# Reading a binder's interface with an archease domain protein, one swap at a time

The target is an archease domain-containing protein from bacteria, possibly one domain of a longer chain.

Target sequence: MKVEAHTIKEVFEAALLGMSEIMKEGFCNRPSKGPLKVDLRITSKDRTCLLIDFLSEALSVSYDEKAVFCQLEIKKMKSNLLEASIYGAAIDKLDEEIKAVTYHEANLIKNQQNKWETFIIFDI

Starting binder sequence: MKFTQKSAERKLERQLEAQKRVGQNDVESSSVELPDDPTVVILIFKKKDGREVHIRVRPRPPN

Backbone model:
């Protein structure tokens, strides 16, 4: 999966949505945030690792809550810290079970269009 | 619903298993915190590589 956006915040938002679309296509087309809210505080080594660690933790929460999270609300973000909330809803069945969010090929950088981009590889 | 110490510890164990499922196997320590609001629990994971994850959750509604 390739993610590209004007801001790092939007990259994180698009990445969560993209992962959730893999798990259940169309689930996130809902008009509301959903009833479930989970707050996360994650520290990591750098901005790229922070994105992967965020997705990995969101995935683990999805499995424990039997839910899909579609919306991200960032409260605080630094290169090595994320404080955020994810919002979602319970689901009976997934289309795909993602085994892992890998660090492979992940490199969050600005491109020539002055946008932030990275590849994200899921182990399915 | 409200967390008790027992239900908070069970939630911690379940979340730890979920992290293992997605390849997050490097947990050095885990703990649970019950804040003044008993409808919330904070799950705290410290990883061997120095990464920390705090997850604040409410009890899942029944049905």
């Amino acid at each position: 999966m390739k993610v590209e956006a004007h801001t790092i915040k939007e990259v994180f938002e698009a990445a969560l949505l993209g992962m959730s679309e893999i798990m259940k296509e169309g689930f996130c087309n809902r008009p509301s945030k959903g009833p479930l809210k989970v707050d996360l505080r994650i520290t990591s080594k750098d901005r790229t690792c922070l994105l992967i660690d965020f997705l990995s933790e969101a995935l683990s929460v999805s499995y424990d809550e039997k839910a899909v999270f579609c919306q991200l609300e960032i409260k605080k973000m630094k290169s090595n810290l994320l404080e955020a909330s994810i919002y979602g809803a319970a689901i009976d069945k997934l289309d795909e079970e993602i085994k892992a969010v890998t660090y492979h090929e992940a490199n969050l950088i600005k491109n020539q269009q002055n946008k932030w981009e990275t590849f994200i590889i899921f182990d399915i | 619903m409200k967390f008790t110490q027992k239900s908070a510890e069970r939630k911690l164990e379940r979340q730890l298993e979920a992290q293992k499922r997605v390849g997050q196997n490097d947990v050095e320590s885990s703990s649970v915190e019950l804040p003044d609001d008993p409808t919330v629990v904070i799950l705290i994971f410290k990883k061997k590589d120095g990464r920390e994850v705090h997850i604040r959750v409410r009890p899942r509604p029944p049905n």

Every structure and every binding outcome below was computed; none was measured in a laboratory.

## Helix 1, the strands and the loops

If we swap in the variant with A18→I and K47→S, does the binder hold onto the target any differently? The parent sequence, meaning the best design so far, is here the starting design. Its A18, on helix 1, packs against target residues S60 and D64. Its K47, on strand 2, forms a salt bridge with target E57.

Result: Yes, it is predicted to lose hold, by a wide margin, so the parent sequence stays. The model no longer places the binder with confidence, so no new contacts can be read. Isoleucine is bulkier than alanine, and serine cannot replace lysine's charge; either could be responsible, and this pairing cannot say which.

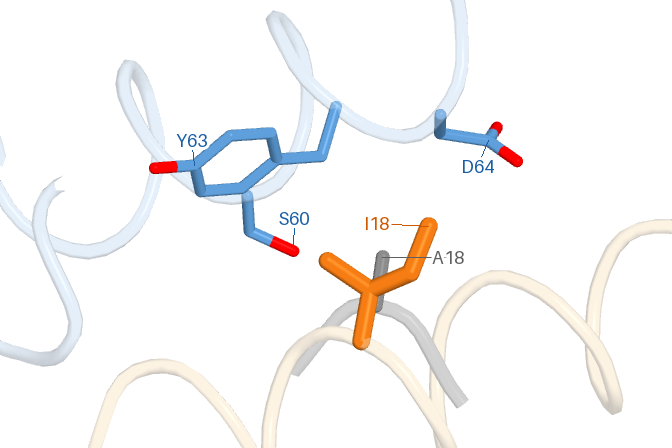
A18→I in close-up, with the old side chain gray, the new one orange and target residues S60, Y63 and D64 blue. Throughout, dashed lines are the polar contacts of just the one model drawn; the text goes by what most predictions agree on, which may be fewer bonds.

Suppose E52→L and R60→M were introduced together into the binder. What would happen to its binding? E52, on strand 3, pairs with target T43 through backbone hydrogen bonds. R60, in the tail loop, uses its side chain to hydrogen-bond the backbone of target E65.

Result: It would probably weaken a great deal, and neither swap is kept. The complex has no dependable predicted arrangement. Methionine cannot make arginine's polar contact, which may matter here, but the two swaps are not separated.

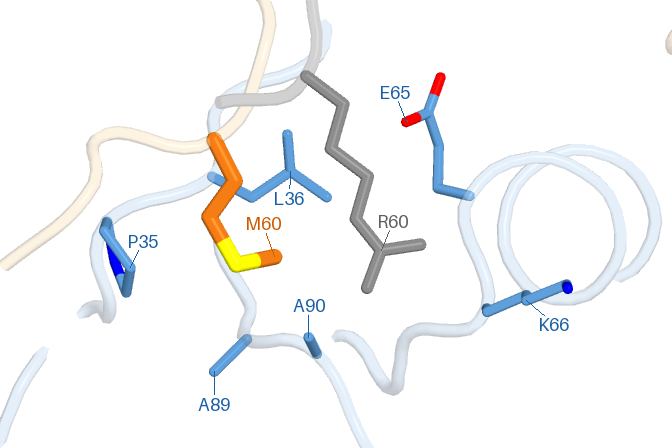
R60→M in close-up, with target residues including L36, E65 and K66.

With L12→V and Q24→L, is binding to the target tightened or loosened? L12, on helix 1, has no lasting contact with the target. Q24, in the loop after that helix, packs against target S56.

Result: Tightened, by the computed ranking, and both swaps carry forward into a new parent sequence. V12 still has no lasting target contact, while L24 now packs on E57 as well as S56. Elsewhere, binder R51 gains a hydrogen bond to the backbone of target T43, and binder R58 sits near the like-charged K37. The wider packing of L24 may help, but the gain belongs to the pair.

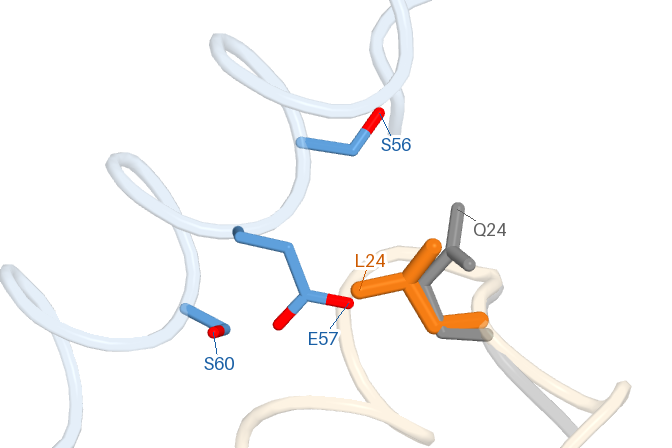
Q24→L in close-up, with target residues S56, E57 and S60.

## The helix face and the middle of strand 3

Would R21→I make the binder better? R21, on helix 1, packs against the ring of target Y63 and forms a salt bridge with target E97.

Result: Probably not; it looks far worse, and R21 remains. No trustworthy complex is predicted. Isoleucine can offer bulk near Y63 but has no charge to pair with E97, a likely part of the loss.

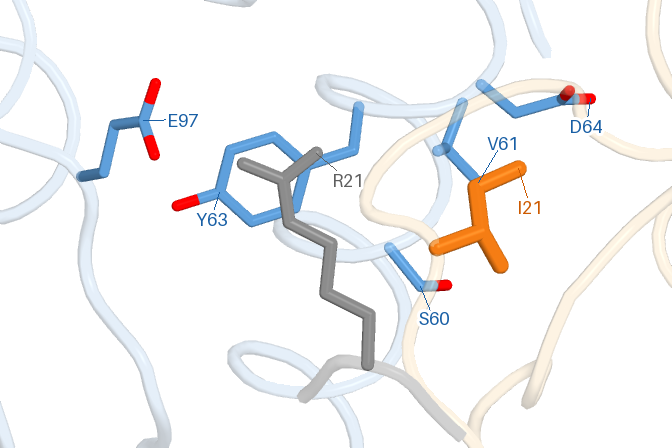
R21→I laid onto the earlier design's pose, with target residues including Y63, D64 and E97.

If we swap in the variant with Q15→R and Q19→H, does the binder hold on any differently? Both residues lie on helix 1. Q15 hydrogen-bonds target S60 and packs on V61 and D64; Q19 hydrogen-bonds target E57.

Result: Yes, it is predicted to lose hold badly, and both glutamines stay. With the binding arrangement uncertain, there are no new contacts to compare. Two polar contacts were altered at once, so the loss cannot be pinned on either one.

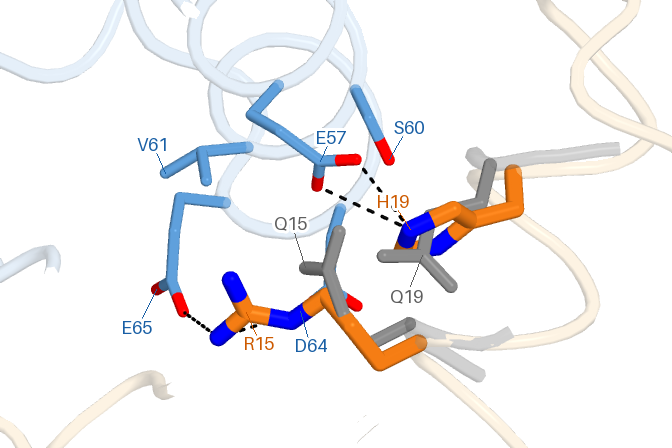
Q15→R and Q19→H in close-up, with target residues including E57, S60 and D64.

Suppose R51→Q were introduced into the binder. What would happen to its binding? R51, on strand 3, forms a salt bridge with target D53, hydrogen-bonds the backbone of T43, and packs on T43 and S44.

Result: It would likely weaken sharply, and the parent sequence is unchanged. The model cannot settle on a complex. Glutamine is polar but neutral, so the charge pairing with D53 would be lost, which probably contributes.

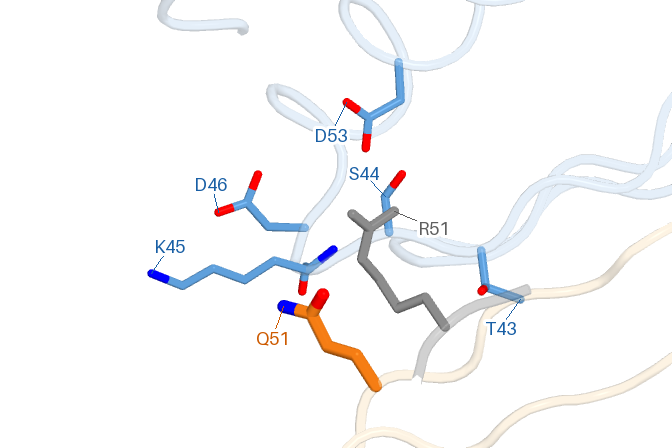
R51→Q laid onto the earlier design's pose, with target residues including T43, S44 and D53.

With A18→G, is binding tightened or loosened? A18 still packs on target S60 and D64 from helix 1.

Result: Loosened, and strongly, according to the prediction; alanine stays. No firm set of contacts emerges for G18. Glycine removes the small side chain that did the packing and also tends to make a helix more flexible, so either effect may be at work.

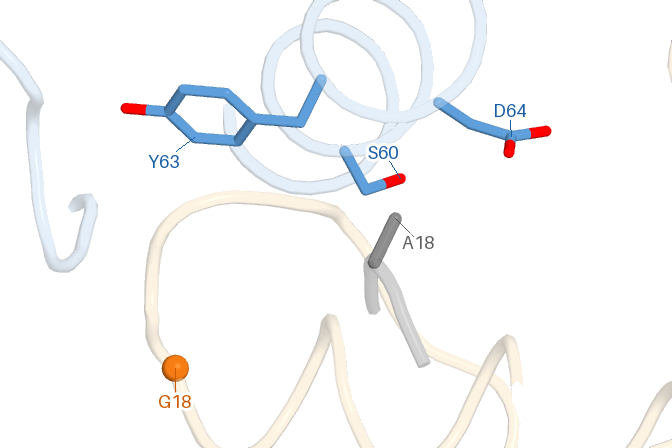
A18→G laid onto the earlier design's pose, with target residues S60, Y63 and D64.

Would V53→R make the binder better? V53, in the middle of strand 3, packs on target I42 and E57.

Result: Probably not; it looks much worse, and valine is retained. The predicted complex is too uncertain to interpret contact by contact. Arginine is far larger than valine and brings a charge beside the greasy I42, so a poor fit is a reasonable inference, even with the acidic E57 nearby.

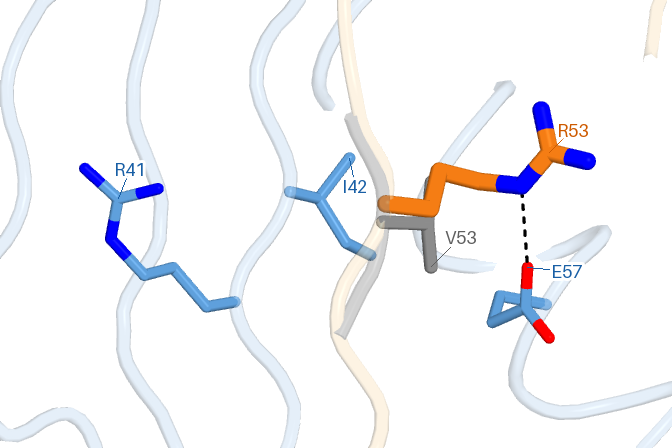
V53→R in close-up, with target residues R41, I42 and E57.

If we swap in the variant with V22→A and V53→L, does the binder hold onto the target any differently? V22, near the end of helix 1, packs on target L59, S60 and Y63. V53 packs on I42 and E57.

Result: Yes, the prediction is a large loss of hold, so both valines stay. Again there is no reliable pose. One swap shrinks a packed side chain and the other enlarges one; either change in fit could hurt, and the pair does not reveal their shares.

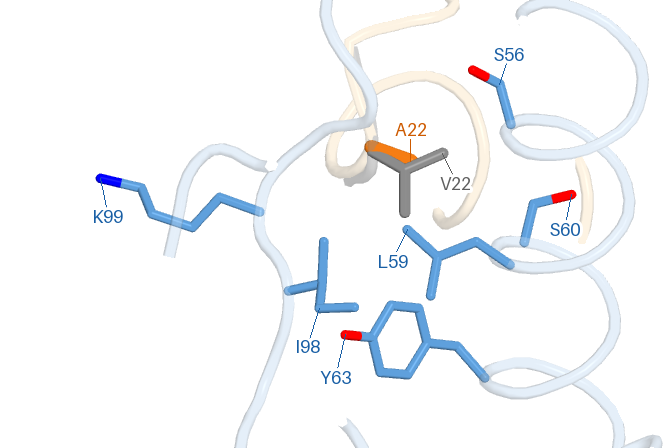
V22→A laid onto the earlier design's pose, with target residues including L59, S60 and Y63.

## The end of strand 3, the helix and the tail

Suppose R58→W were introduced. What would happen to binding? R58, near the end of strand 3, forms a salt bridge with target D39 but also lies close to the like-charged K37.

Result: Probably little change at all, and the swap is not carried forward. W58 is predicted to pack on both K37 and D39. The new packing, along with relief from the like charge, may roughly offset the lost salt bridge.

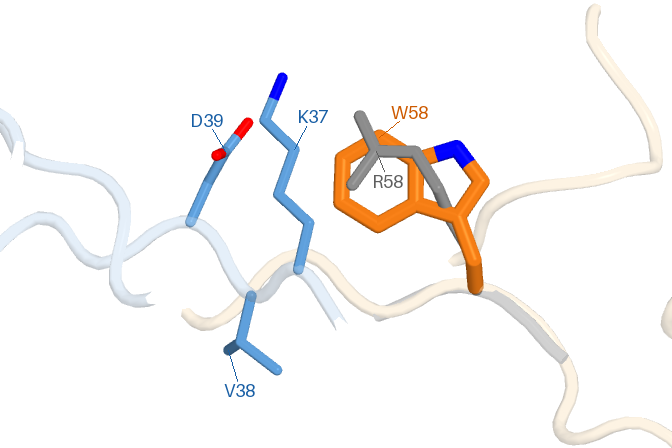
R58→W in close-up, with target residues K37, V38 and D39.

With Q15→K, is binding to the target tightened or loosened? This variant changes Q15 alone, the helix residue that hydrogen-bonds S60 and packs on V61 and D64.

Result: Loosened, by a large predicted margin, so glutamine stays. The model offers no confident replacement contacts. Lysine's positive charge might have been expected to suit the acidic D64, so charge alone does not explain the loss; glutamine's neutral, polar contact with S60 may be hard to replace.

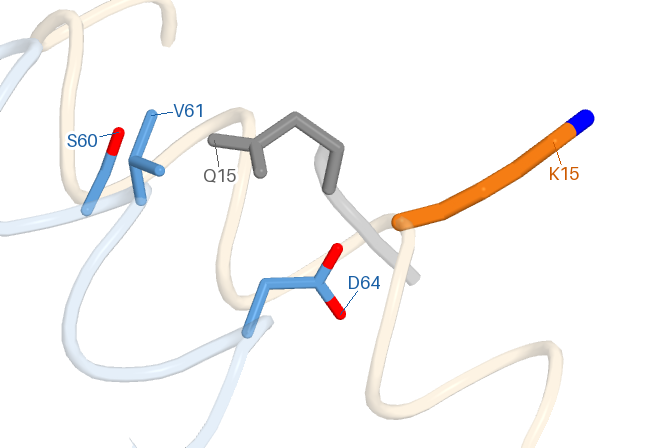
Q15→K laid onto the earlier design's pose, with target residues S60, V61 and D64.

Would R21→L make the binder better? R21 is the helix residue that packs on target Y63 and pairs with the charge of E97.

Result: Probably not; it looks far worse, and arginine stays. The position of the binder becomes uncertain in the model. Leucine, like isoleucine, is uncharged and cannot keep the salt bridge, so the same inference applies.

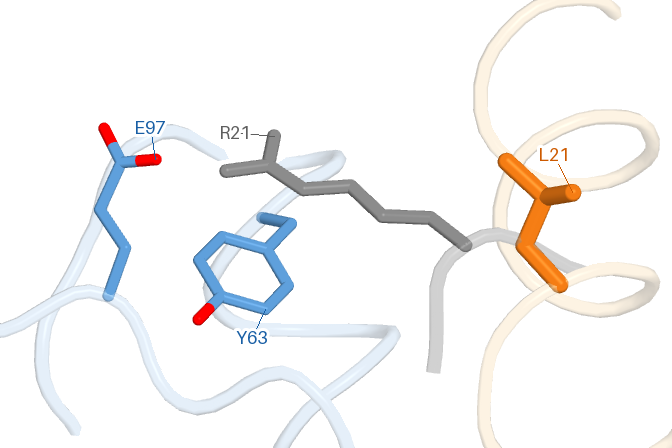
R21→L laid onto the earlier design's pose, with target residues Y63 and E97.

If we swap in the P61→E variant, does the binder hold on any differently? P61, in the tail loop, makes only glancing contact with target P35 and L36.

Result: Yes, it is predicted to hold on better, and E61 joins the parent sequence. The new side chain has no lasting contact with the target, so the contacts do not explain the gain.

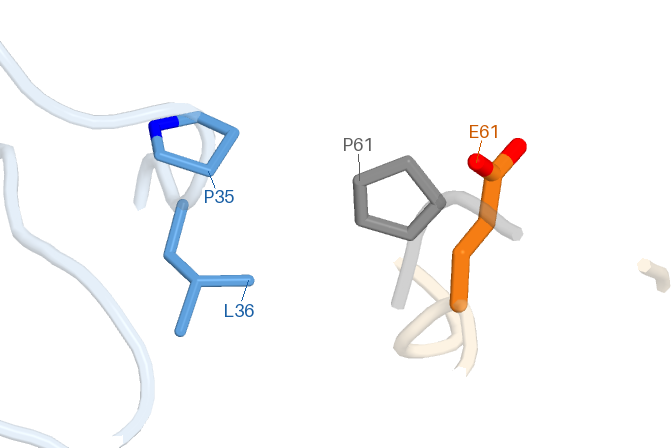
P61→E in close-up, with target residues P35 and L36.

Suppose E52→H were introduced into the binder. What would happen to its binding? E52 pairs with target T43 through the backbone, and its side chain has no listed contact of its own.

Result: Probably little change, so E52 remains. H52 keeps the backbone pairing while adding a hydrogen bond to target R41 and packing on T43. The preserved pairing may explain why binding is not predicted to suffer; the extra contacts bring no clear benefit.

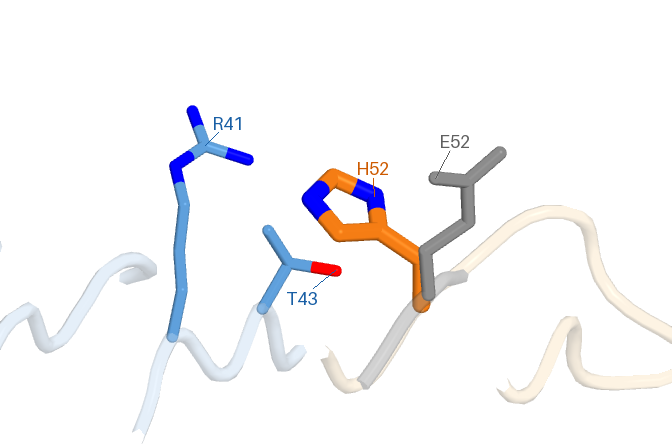
E52→H in close-up, with target residues R41 and T43.

With P59→A, is binding tightened or loosened? P59, at the start of the tail loop, has no lasting target contact.

Result: Tightened, by the look of the prediction, and A59 carries forward. Alanine has no lasting target contact either, so the interface gives no direct reason for the improvement.

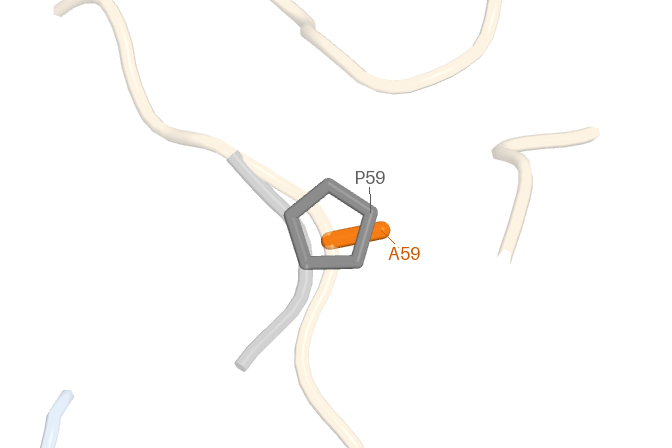
P59→A in close-up, with no target residue near enough to be drawn.

## The helix end, strand 3 and the loop between

Would V22→M make the binder better? V22 packs on target L59, S60 and Y63 from the end of helix 1.

Result: Probably not; it looks far worse, and valine stays. M22 keeps L59 and S60 but loses Y63. Nearby, Q15 no longer packs on V61, A18 on S60, or L24 on E57. The longer methionine may fit poorly enough to disturb its neighbors.

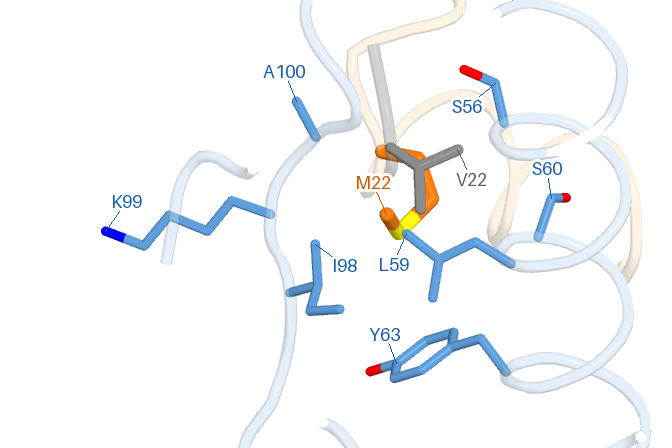
V22→M in close-up, with target residues including L59, S60 and Y63.

If we swap in the V53→M variant, does the binder hold onto the target any differently? V53 packs on target I42 and E57 from strand 3.

Result: Yes, it is predicted to lose much of its hold, so the parent sequence keeps V53. M53 retains those contacts and adds L40, but binder V57 stops packing on target V38. The longer side chain may gain local contact at the expense of the surrounding fit.

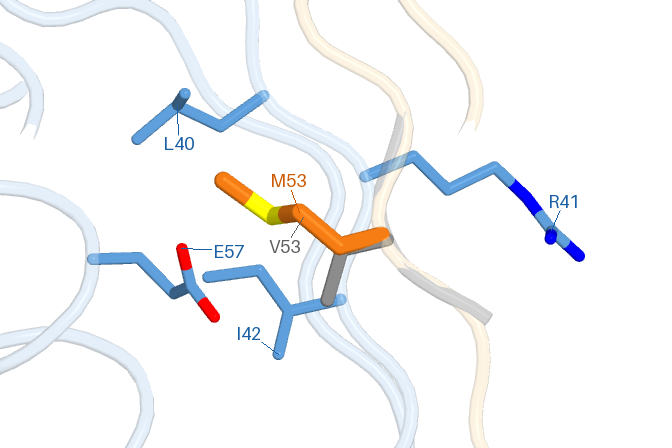
V53→M in close-up, with target residues including L40, I42 and E57.

Suppose L24→D were introduced. What would happen to binding? L24, in the loop after helix 1, packs on target S56 and E57.

Result: It would probably weaken, though less drastically than in the large losses above, and leucine stays. D24 loses that packing and places its negative charge near the like-charged E57, a plausible source of repulsion.

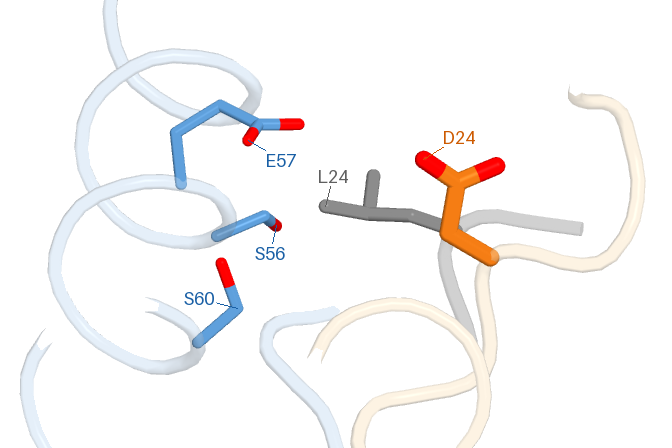
L24→D in close-up, with target residues S56, E57 and S60.

The best design overall is therefore the starting sequence with L12→V, Q24→L, P59→A and P61→E, predicted to bind far better than the start.

Final binder sequence: MKFTQKSAERKVERQLEAQKRVGLNDVESSSVELPDDPTVVILIFKKKDGREVHIRVRAREPN

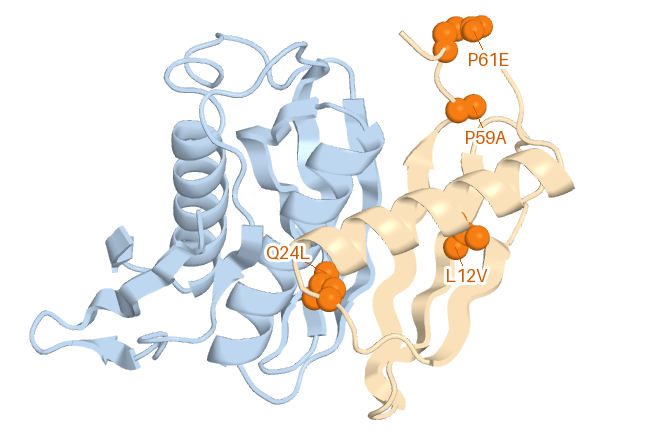
The whole final complex, with the target pale blue, the binder pale orange and the side chains that differ from the start shown as orange spheres.

## What this target wants from a binder

The predictions favor a helix with small, closely fitted side chains. At position 18, alanine suits the site by S60 and D64, and glycine is best avoided; isoleucine is doubtful, having been tried only in a pair. At 22, valine is favored over the longer methionine, while alanine was not tested alone. Q15 is best left as glutamine, since lysine is predicted to cost much of the binding.

Charge matters where the target offers an acidic partner. The predictions favor arginine at 21, facing E97 and Y63, and at 51, facing D53. K11 and R14 also meet the acidic D64, but they were never varied, so their importance is only inferred. K47, Q19 and R60 make polar or charged contacts worth keeping, although they were changed only in pairs.

Strand 3 wants a compact valine at 53 and intact backbone pairing with the target's strand. Arginine and methionine at 53 are predicted to do poorly. Side chains at 52 and 58 have more freedom: histidine and tryptophan, respectively, leave predicted binding about the same.

In the loop at 24, greasy leucine is favored over acidic aspartate beside E57, though its advantage over the original glutamine was seen only alongside L12→V. In the tail, alanine at 59 and glutamate at 61 are each favored over proline, for reasons the contacts do not show. A position without a visible contact can still matter to the prediction.